Reading a nanobody interface on a Methanosarcina recombinase, mutant by mutant

The target is a site-specific recombinase from Methanosarcina, shown here as what may be a single domain, and the binder is a nanobody. Every structure and every change in binding below was computed, not measured in a lab. Residues are numbered sequentially along each chain shown.

Target: MYGKMIKYGSYDCTVGELPEKNFLNEFLLDCQIRNFSPRTIQSYKSHINYYLSSHPIQVSLGDLKEFLVHIRDEKGYAASTVENYFSSLSCFCDFLEWEGIIKENIIPKFRKRYIRYYKDPLPEERQLISLEQMKDLINSAGDLQIKTMFLIFAKTGIRRQELIDLDRSDVYPKQNMIILKNHHFKRSNRTVFYDDECAFYLEKWIKWRYNHRINKPALFLGVQGGRISRDTVYDITT

Starting nanobody: QVQLQESGGGLVQPGGSLRLSCAASGTDLSSHSNGWYRQAPGKERELVASIFRSGPTNYAESVEGRFTISRDNVKNTLYLQMNSLKPEDTAMYYCRDYWHNSWGQGTQVTVSS

Here is the predicted structure of the unmutated complex.
């Protein structure tokens, strides 16, 4: 019964009393071993603790629907906040799958079906390209790097300079997201989500970099082996 | 079909020791995470100890330092070594395979003078 909201238990300070809290603690330790930032780990802890206060580690489709309705409709959280909760849960379920606790992380499929991704509008300074011009550029790209760059540019709408500035560490493939670093330290970073087509080419490009022992921070490389130049990106887009 | 069979429970004096066994069939315990739970009369079932596929072990505060979870991959058996038993440890003890969400039938542990 969709219209009937299942009344959850108290989402309160009793989260630590759940019999399975050790799984969250082991996940957070695993994140430390994977060298995740303390801020990322604290976000995971907060989001996953909140979920586990009323839901088991054996995550079902019903549990996810109930949680989505709760945080979206009862709590009124913004779309970006809802997306962050499910991104955190997806990382936790990846760990549970890795440890043989659950058979499959279903959260990526759930996110595609029930959680919409929001793109920023393209401002005038970004030099808008028509959909047909963008399609032509993508179709003519023969190079895996060039195709990956243009697909991200076309599908996420990030600025050309943001594309140039991407580091490998800014990409979170398990969450289909990119964190755009804000170099102005008084402002927060901006998160952009990408679709499965982008994920496919981005994963192939990341594997290519790994297989060829690319140790440069820059995600996209110029002919000299360093960060791709603004002029090169401009030439490719014209 | 996954089957989990607990054994090794019984009556023991305070301060005594018991070793519980959980023999598994239809699953490979080493491929998954496993745990021991207990339920005393009138109380909710609680986690006692867990062992992760990758090796880490965890214990409830009430049993830390006294109980040891282990797994024999050759015998496909999960163990719980219980030392320095207290009357508060009296409960039905269950093993669990998380991946199949499967439980054994339980083995009774009774600690009384």

My guess is that p.His32Tyr/Phe52His weakens binding by a large margin. In the starting design, His32 in CDR1 rests against the target's Gly100, while Phe52 in CDR2 sits among the target's Phe23, Glu26, Phe95, Glu99 and Ile101. The model finds no dependable placement for the mutant, so its new contacts can't be read. One plausible reason is that histidine is too polar for the largely hydrophobic surroundings of position 52. The starting design remains the current lead.

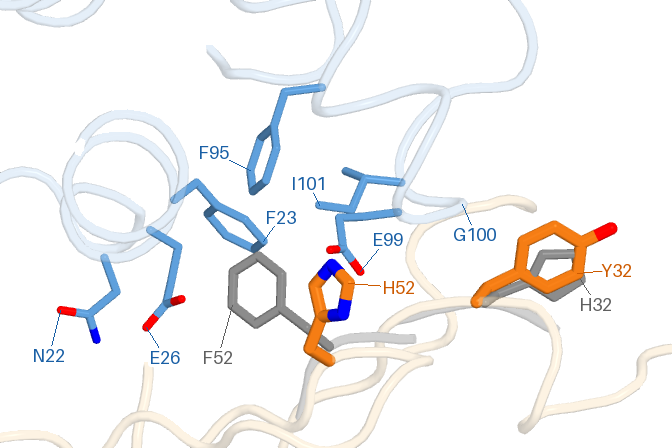
p.His32Tyr/Phe52His laid onto the earlier design's pose, with the old side chains in gray, the new ones in orange and target residues including Phe23, Phe95 and Gly100 in blue. Only one of the repeated predictions is pictured each time, with dashes for its possible hydrogen bonds; the text follows the consensus of the predictions, so the two can differ.

In this model, p.His32Tyr/Ser33Ile/Phe52Ile/Pro56Arg appears to leave the binder much worse at binding the target. Ser33, in CDR1, hydrogen-bonds through both its backbone and its side chain to the backbone of the target's Glu99, and touches Ile101. Pro56, in CDR2, only grazes Glu26. With four mutations and no reliable pose, blame can't be assigned, though the bulk of isoleucine at the snug position 33 may contribute. The lead stays as it was.

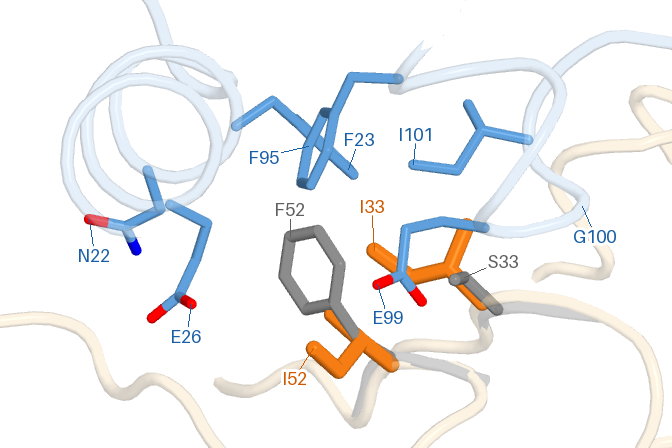
p.Ser33Ile and p.Phe52Ile laid onto the earlier design's pose, near the target's Phe23, Glu99 and Ile101.

When introduced into this binder, p.Ser33Val/Phe52Met/Pro56His/Arg96Ala is predicted to impair binding severely. The residue new to this story is Arg96 in CDR3, whose positive charge forms a salt bridge with the target's Glu20. Alanine has no charge to offer there, which probably hurts. The other three mutations may matter too, and the model gives no trustworthy view of what replaces the old contacts. The starting design still leads.

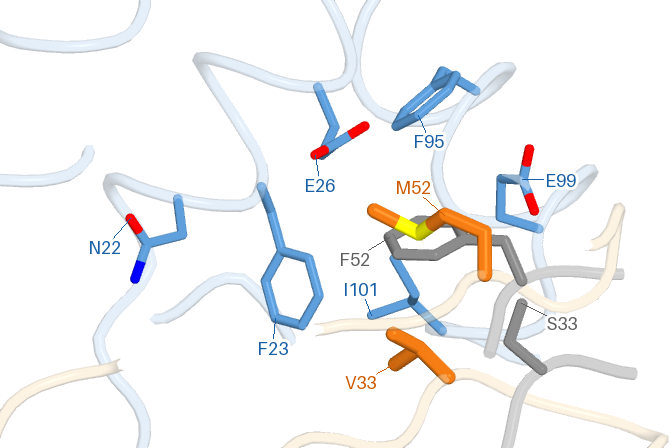
p.Ser33Val and p.Phe52Met beside the target's Phe23, Glu26, Phe95 and Ile101.

With p.Phe52Asn/Ser54Arg, the binder likely ranks far below the current lead. Ser54 is a small CDR2 residue that makes two hydrogen bonds to the target's Glu99, one from its backbone and one from its side chain. Next to it, Phe52 supplies hydrophobic contact. Asparagine is smaller and polar, so it probably suits the space around Phe23 and Phe95 poorly. The predicted pose is too uncertain to show what Arg54 does, and the lead is unchanged.

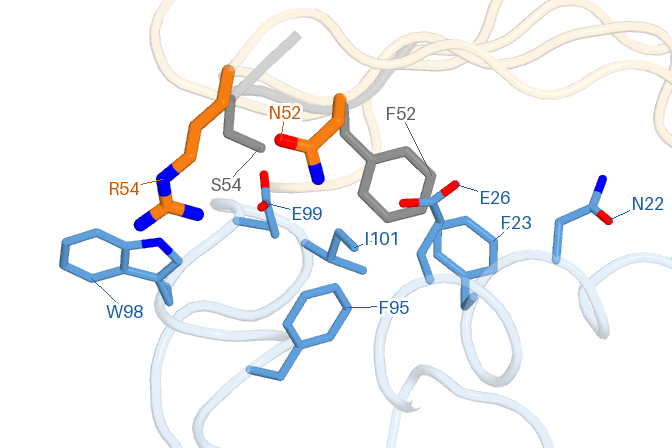
p.Phe52Asn and p.Ser54Arg laid onto the earlier design's pose, near the target's Phe23, Phe95 and Glu99.

p.Asn58Gln/Tyr98Asp is expected to weaken binding a great deal. Asn58, in CDR2, lies against the target's Asn22 and Glu26 and hydrogen-bonds to Glu26. Tyr98, in CDR3, covers Phe23 and Ile101, while its backbone hydrogen-bonds to Gln58. Placing a negative charge against Phe23 and Ile101 is a likely problem, but the longer Gln58 on the binder could also contribute. No firm pose emerges to separate the two, and the lead holds.

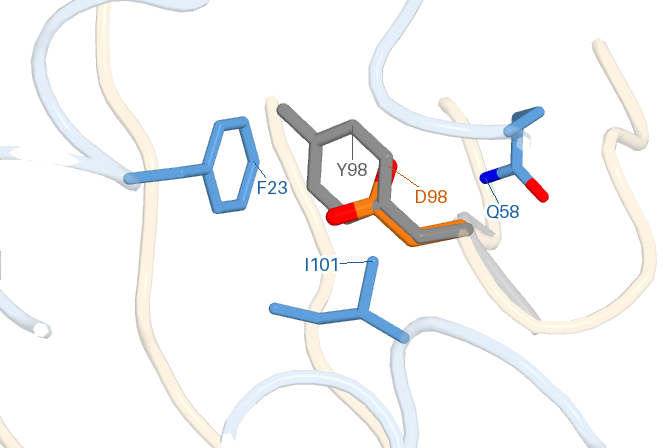
p.Tyr98Asp laid onto the earlier design's pose, facing the target's Phe23, Gln58 and Ile101.

My guess is that p.Ser33Lys/Trp99Tyr weakens binding, and by a lot. Trp99, in CDR3, spreads over the target's Gly100, Ile102 and Lys103 in the lead. Tyrosine keeps an aromatic ring there, though a smaller one. Lysine at position 33 is much larger than serine, so crowding beside Ile101 is a reasonable suspicion. The model can't place this mutant with any assurance, and the starting design carries on.

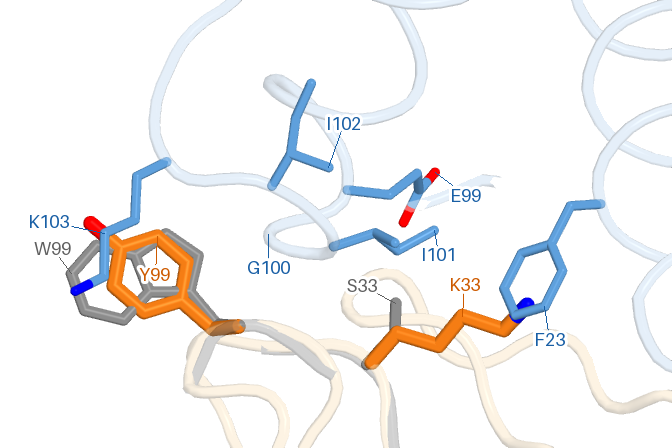
p.Ser33Lys and p.Trp99Tyr laid onto the earlier design's pose, near the target's Glu99, Ile101, Ile102 and Lys103.

In this model, p.Ser33Phe/Arg53His appears to leave the binder worse at binding the target. Arg53, in CDR2, hydrogen-bonds through its side chain to the backbone of the target's Trp98, and through its own backbone to Glu99, which it also lies against. A phenylalanine at position 33 may simply be too big for the room available. The new arrangement is uncertain, so the part played by His53 stays open. The lead doesn't change.

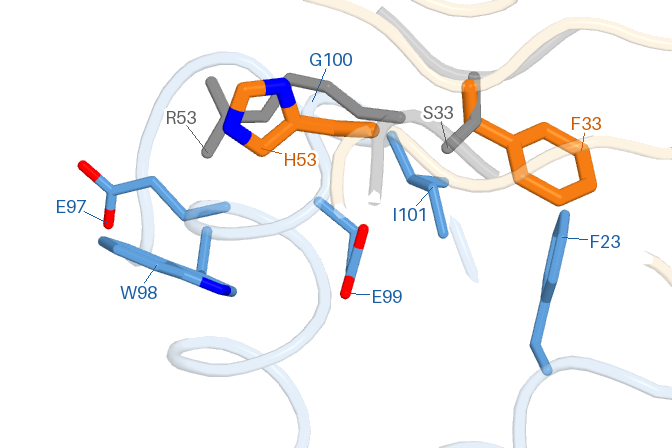
p.Ser33Phe and p.Arg53His near the target's Trp98, Glu99, Gly100 and Ile101.

When introduced into this binder, p.Ser31Ile/Arg53Lys/Ser54Ala/Tyr98Glu is predicted to impair binding drastically. Ser31, in CDR1, only skims the target's Gly100, so its role in the lead looks minor. Ser54 and Tyr98 do more: alanine can't replace the serine side chain's hydrogen bond to Glu99, and glutamate brings charge to the hydrophobic patch under Tyr98. That last change is my leading suspect, though nothing here isolates it. The pose is unreliable and the lead remains the starting design.

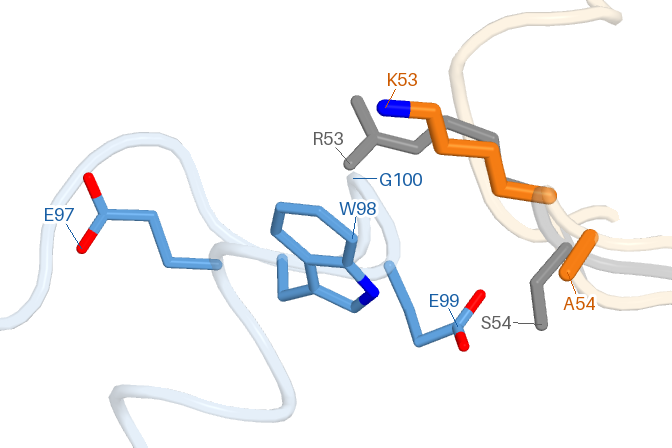
p.Arg53Lys and p.Ser54Ala laid onto the earlier design's pose, near the target's Trp98, Glu99 and Gly100.

With p.Ser33Ala/Arg53Lys, the binder likely ranks above the current lead. Ala33 gives up the serine's hydrogen bonds to Glu99, but its backbone now pairs with the backbone of the target's Gly100, and it still touches Ile101. Lys53 loses the side-chain bond to Trp98 yet gains a backbone-to-backbone bond with Glu99. Elsewhere, Ser50 now meets Phe23, while His32 gives up its packing on Gly100. Lysine's retained positive charge beside Glu99 may help. Both mutations are carried forward in the new lead.

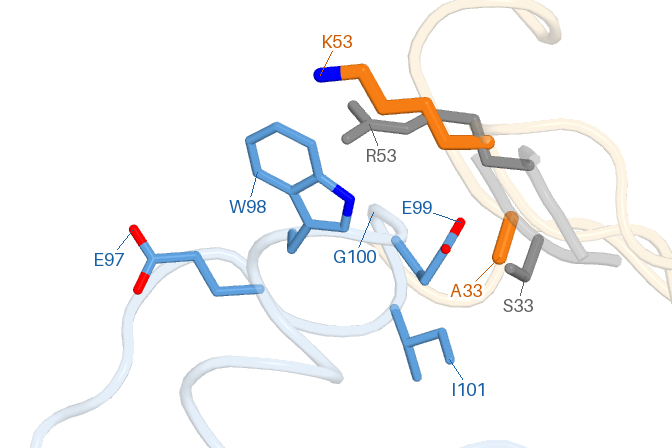
p.Ser33Ala and p.Arg53Lys near the target's Trp98, Glu99, Gly100 and Ile101.

p.Lys53Asn/Thr57Ser/Asn58Asp/Arg96Glu is expected to weaken binding substantially. Thr57, in CDR2, makes only marginal contact with the target's Glu26, so it seems an unlikely centre of trouble. Arg96 is a different matter: in the lead it pairs with Glu20, and glutamate would set two negative charges facing each other. That is a sensible explanation but not an isolated one, and the model offers no settled pose to check it against. The Ala33/Lys53 design keeps the lead.

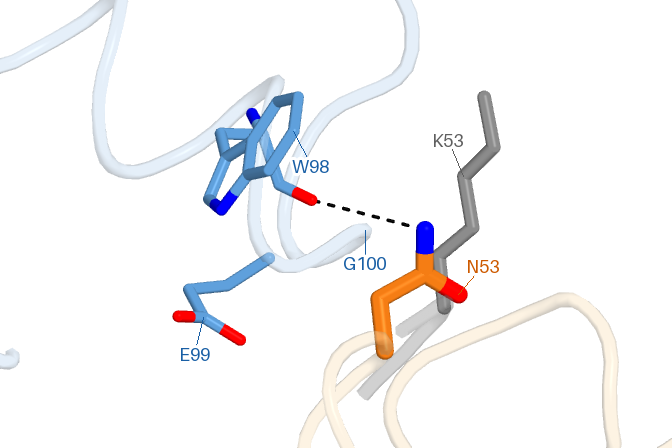
p.Lys53Asn near the target's Trp98, Glu99 and Gly100.

My guess is that p.Lys53His/Tyr59Arg/Arg96Lys/Tyr98Thr weakens binding heavily. Tyr59, at the edge of CDR2, just brushes the target's Asn22. Lys96 would keep the positive charge opposite Glu20, so charge loss there is not the answer. Threonine at 98 has no aromatic ring to cover Phe23 and Ile101, which is a likelier weakness. The mutant has no dependable pose, so this stays an inference, and the lead is unaltered.

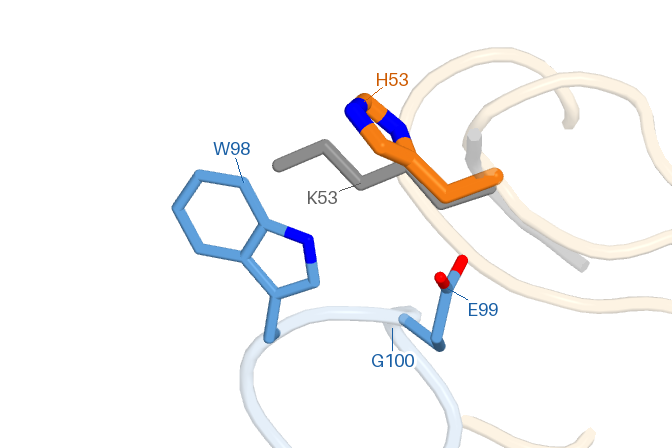
p.Lys53His laid onto the earlier design's pose, near the target's Trp98, Glu99 and Gly100.

In this model, p.Phe52Leu/Thr57Ile appears to leave the binder better at binding the target. Leu52 still touches Phe23, Glu26, Glu99 and Ile101, losing only Phe95, so it plausibly works because it remains hydrophobic. Ile57 has no lasting contact with the target. Around them, the framework residue Leu47 reaches Lys21 and Asn58 hydrogen-bonds to Glu26, although Asn58 leaves Asn22 and Tyr98 loses its backbone bond to Gln58. The two mutations join Ala33 and Lys53 in the new lead.

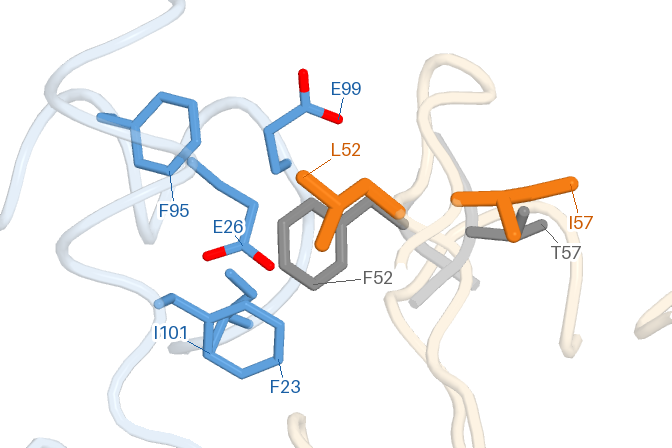
p.Phe52Leu and p.Thr57Ile near the target's Phe23, Glu26, Phe95 and Ile101.

When introduced into this binder, p.Leu52Asn/Trp99Asp is predicted to impair binding badly. In the lead, Trp99 covers Gly100, Ile102 and Lys103, and its side chain hydrogen-bonds to the backbone of Ile102. Aspartate could in principle attract Lys103, so charge alone doesn't account for the result. Swapping the hydrophobic Leu52 for polar asparagine is the easier part to explain. No convincing pose is available, and the lead stays put.

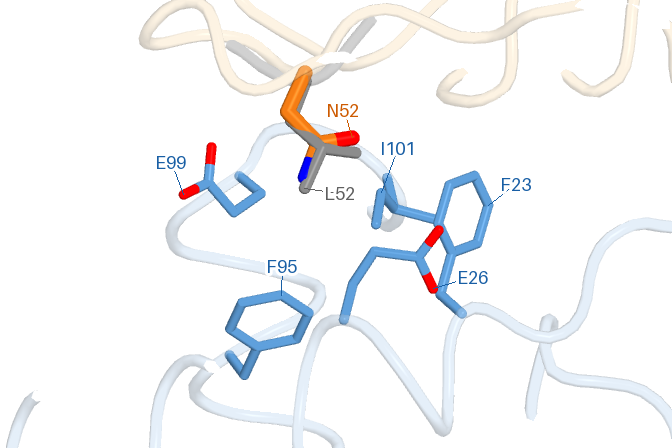
p.Leu52Asn laid onto the earlier design's pose, near the target's Phe23, Glu26, Phe95 and Ile101.

With p.Ala33Ser/Arg96Tyr, the binder likely ranks far below the current lead. This time there are contacts to read. Ser33 hydrogen-bonds through its side chain to the backbone of Glu99 and keeps Ile101, but the backbone pairing with Gly100 disappears. Arg96, which in this lead only lightly touches Glu20 and Lys21, becomes a tyrosine with no stable contact. Losing positive charge near Glu20 may count against it. Lys53 and Trp99 also lose hydrogen bonds, to Glu99 and Ile102. The lead is kept.

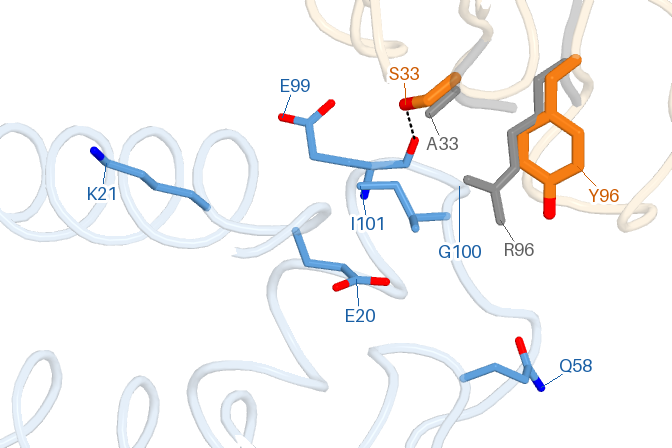
p.Ala33Ser and p.Arg96Tyr near the target's Glu20, Lys21, Glu99, Gly100 and Ile101.

p.Ser31Asp/His32Asn/Pro56Thr/Trp99Arg is expected to improve binding. The first three sit at the margins: Asp31 and Asn32 touch the target as lightly as their predecessors, and Thr56 has no steady contact. Arg99 exchanges tryptophan's broad coverage for a backbone-to-backbone bond with Ile101 and contact with Lys103. Nearby, Tyr98 regains its backbone bond to Gln58, His100 meets Lys103 and Asn101 meets Gln58. Side-chain charge doesn't explain the gain, since Arg99 and Lys103 are both positive. All four mutations enter the new lead.

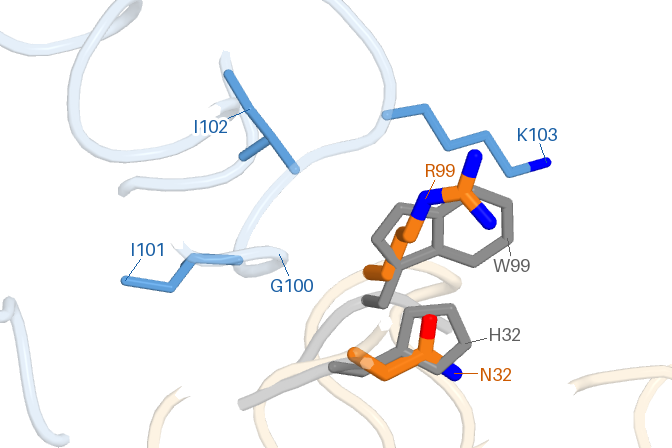
p.His32Asn and p.Trp99Arg near the target's Gly100, Ile101, Ile102 and Lys103.

My guess is that p.Tyr98Met/Arg99Phe weakens binding by a wide margin. Met98 keeps the contacts with Phe23 and Ile101 and the backbone bond to Gln58. Phe99 covers Gly100, Ile102 and Lys103 but loses the backbone pairing with Ile101. Leu47 also leaves Lys21 and Leu52 leaves Glu26, while Tyr37 gains a hydrogen bond to Glu20. These mixed changes don't fully explain so large a drop. The lead is unchanged.

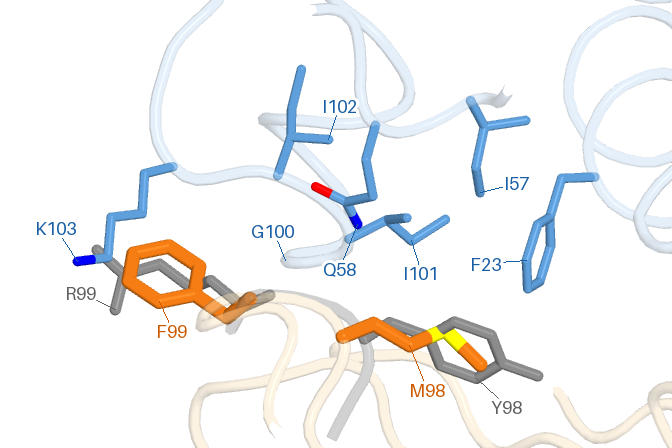
p.Tyr98Met and p.Arg99Phe near the target's Phe23, Gln58, Ile101, Ile102 and Lys103.

In this model, p.Asn32Gln/Ala33His appears to leave the binder far worse at binding the target. Asn32 makes only slight contact with Glu99 and Gly100, whereas Ala33 pairs with Gly100 through its backbone and rests on Ile101. Histidine is considerably larger than alanine, so crowding is a fair inference. There is no reliable pose to confirm it, and the lead survives intact.

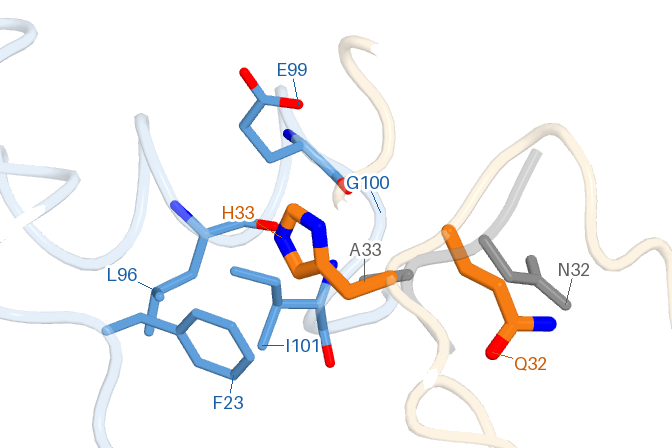
p.Asn32Gln and p.Ala33His laid onto the earlier design's pose, near the target's Phe23, Glu99, Gly100 and Ile101.

The overall best is therefore the lead built from p.Ser33Ala/Arg53Lys, then p.Phe52Leu/Thr57Ile, then p.Ser31Asp/His32Asn/Pro56Thr/Trp99Arg. It is predicted to bind far better than the starting design, and the model is confident in its interface.

Final nanobody: QVQLQESGGGLVQPGGSLRLSCAASGTDLSDNANGWYRQAPGKERELVASILKSGTINYAESVEGRFTISRDNVKNTLYLQMNSLKPEDTAMYYCRDYRHNSWGQGTQVTVSS

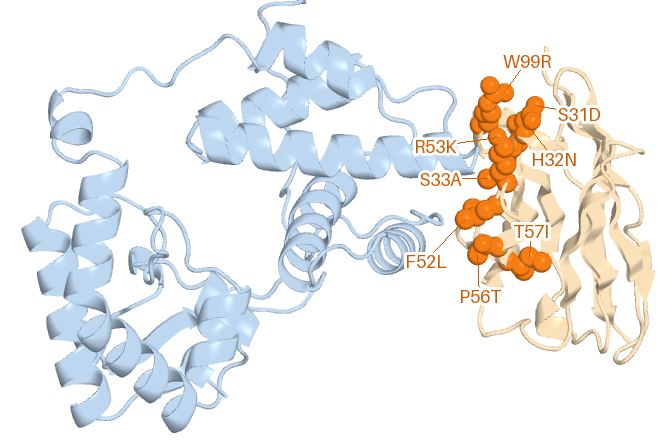
The whole final complex, with the target in pale blue, the binder in pale orange and the side chains that differ from the start as orange spheres.

What does this target want from a binder? The predictions favor a small residue at 33, close to Gly100 and Ile101. Alanine appears in the best design, while valine, isoleucine, phenylalanine, lysine and histidine all appear in losing mutants. Position 52 favors a hydrophobic side chain against Phe23 and Ile101. Leucine and phenylalanine both serve, and asparagine and histidine are best avoided. Being hydrophobic may not be enough, since isoleucine and methionine also lose, though always in company.

Around Glu99, the predictions favor lysine at 53 and the original serine at 54. Asn58 is worth keeping for its hydrogen bond to Glu26. Arg96 is worth keeping for its charge opposite Glu20, and another negative charge there looks especially unwise. Tyr98 should stay over Phe23 and Ile101: aspartate, glutamate, threonine and methionine each feature in a losing mutant. At 99, arginine is favored in the final setting, while tyrosine, aspartate and phenylalanine are not, for reasons the contacts leave partly open.

Every mutant here combines at least two mutations, so these are preferences drawn from patterns, not proven effects of single residues. The edge positions 31, 32, 56 and 57 touch the target little, and their own contributions remain unknown.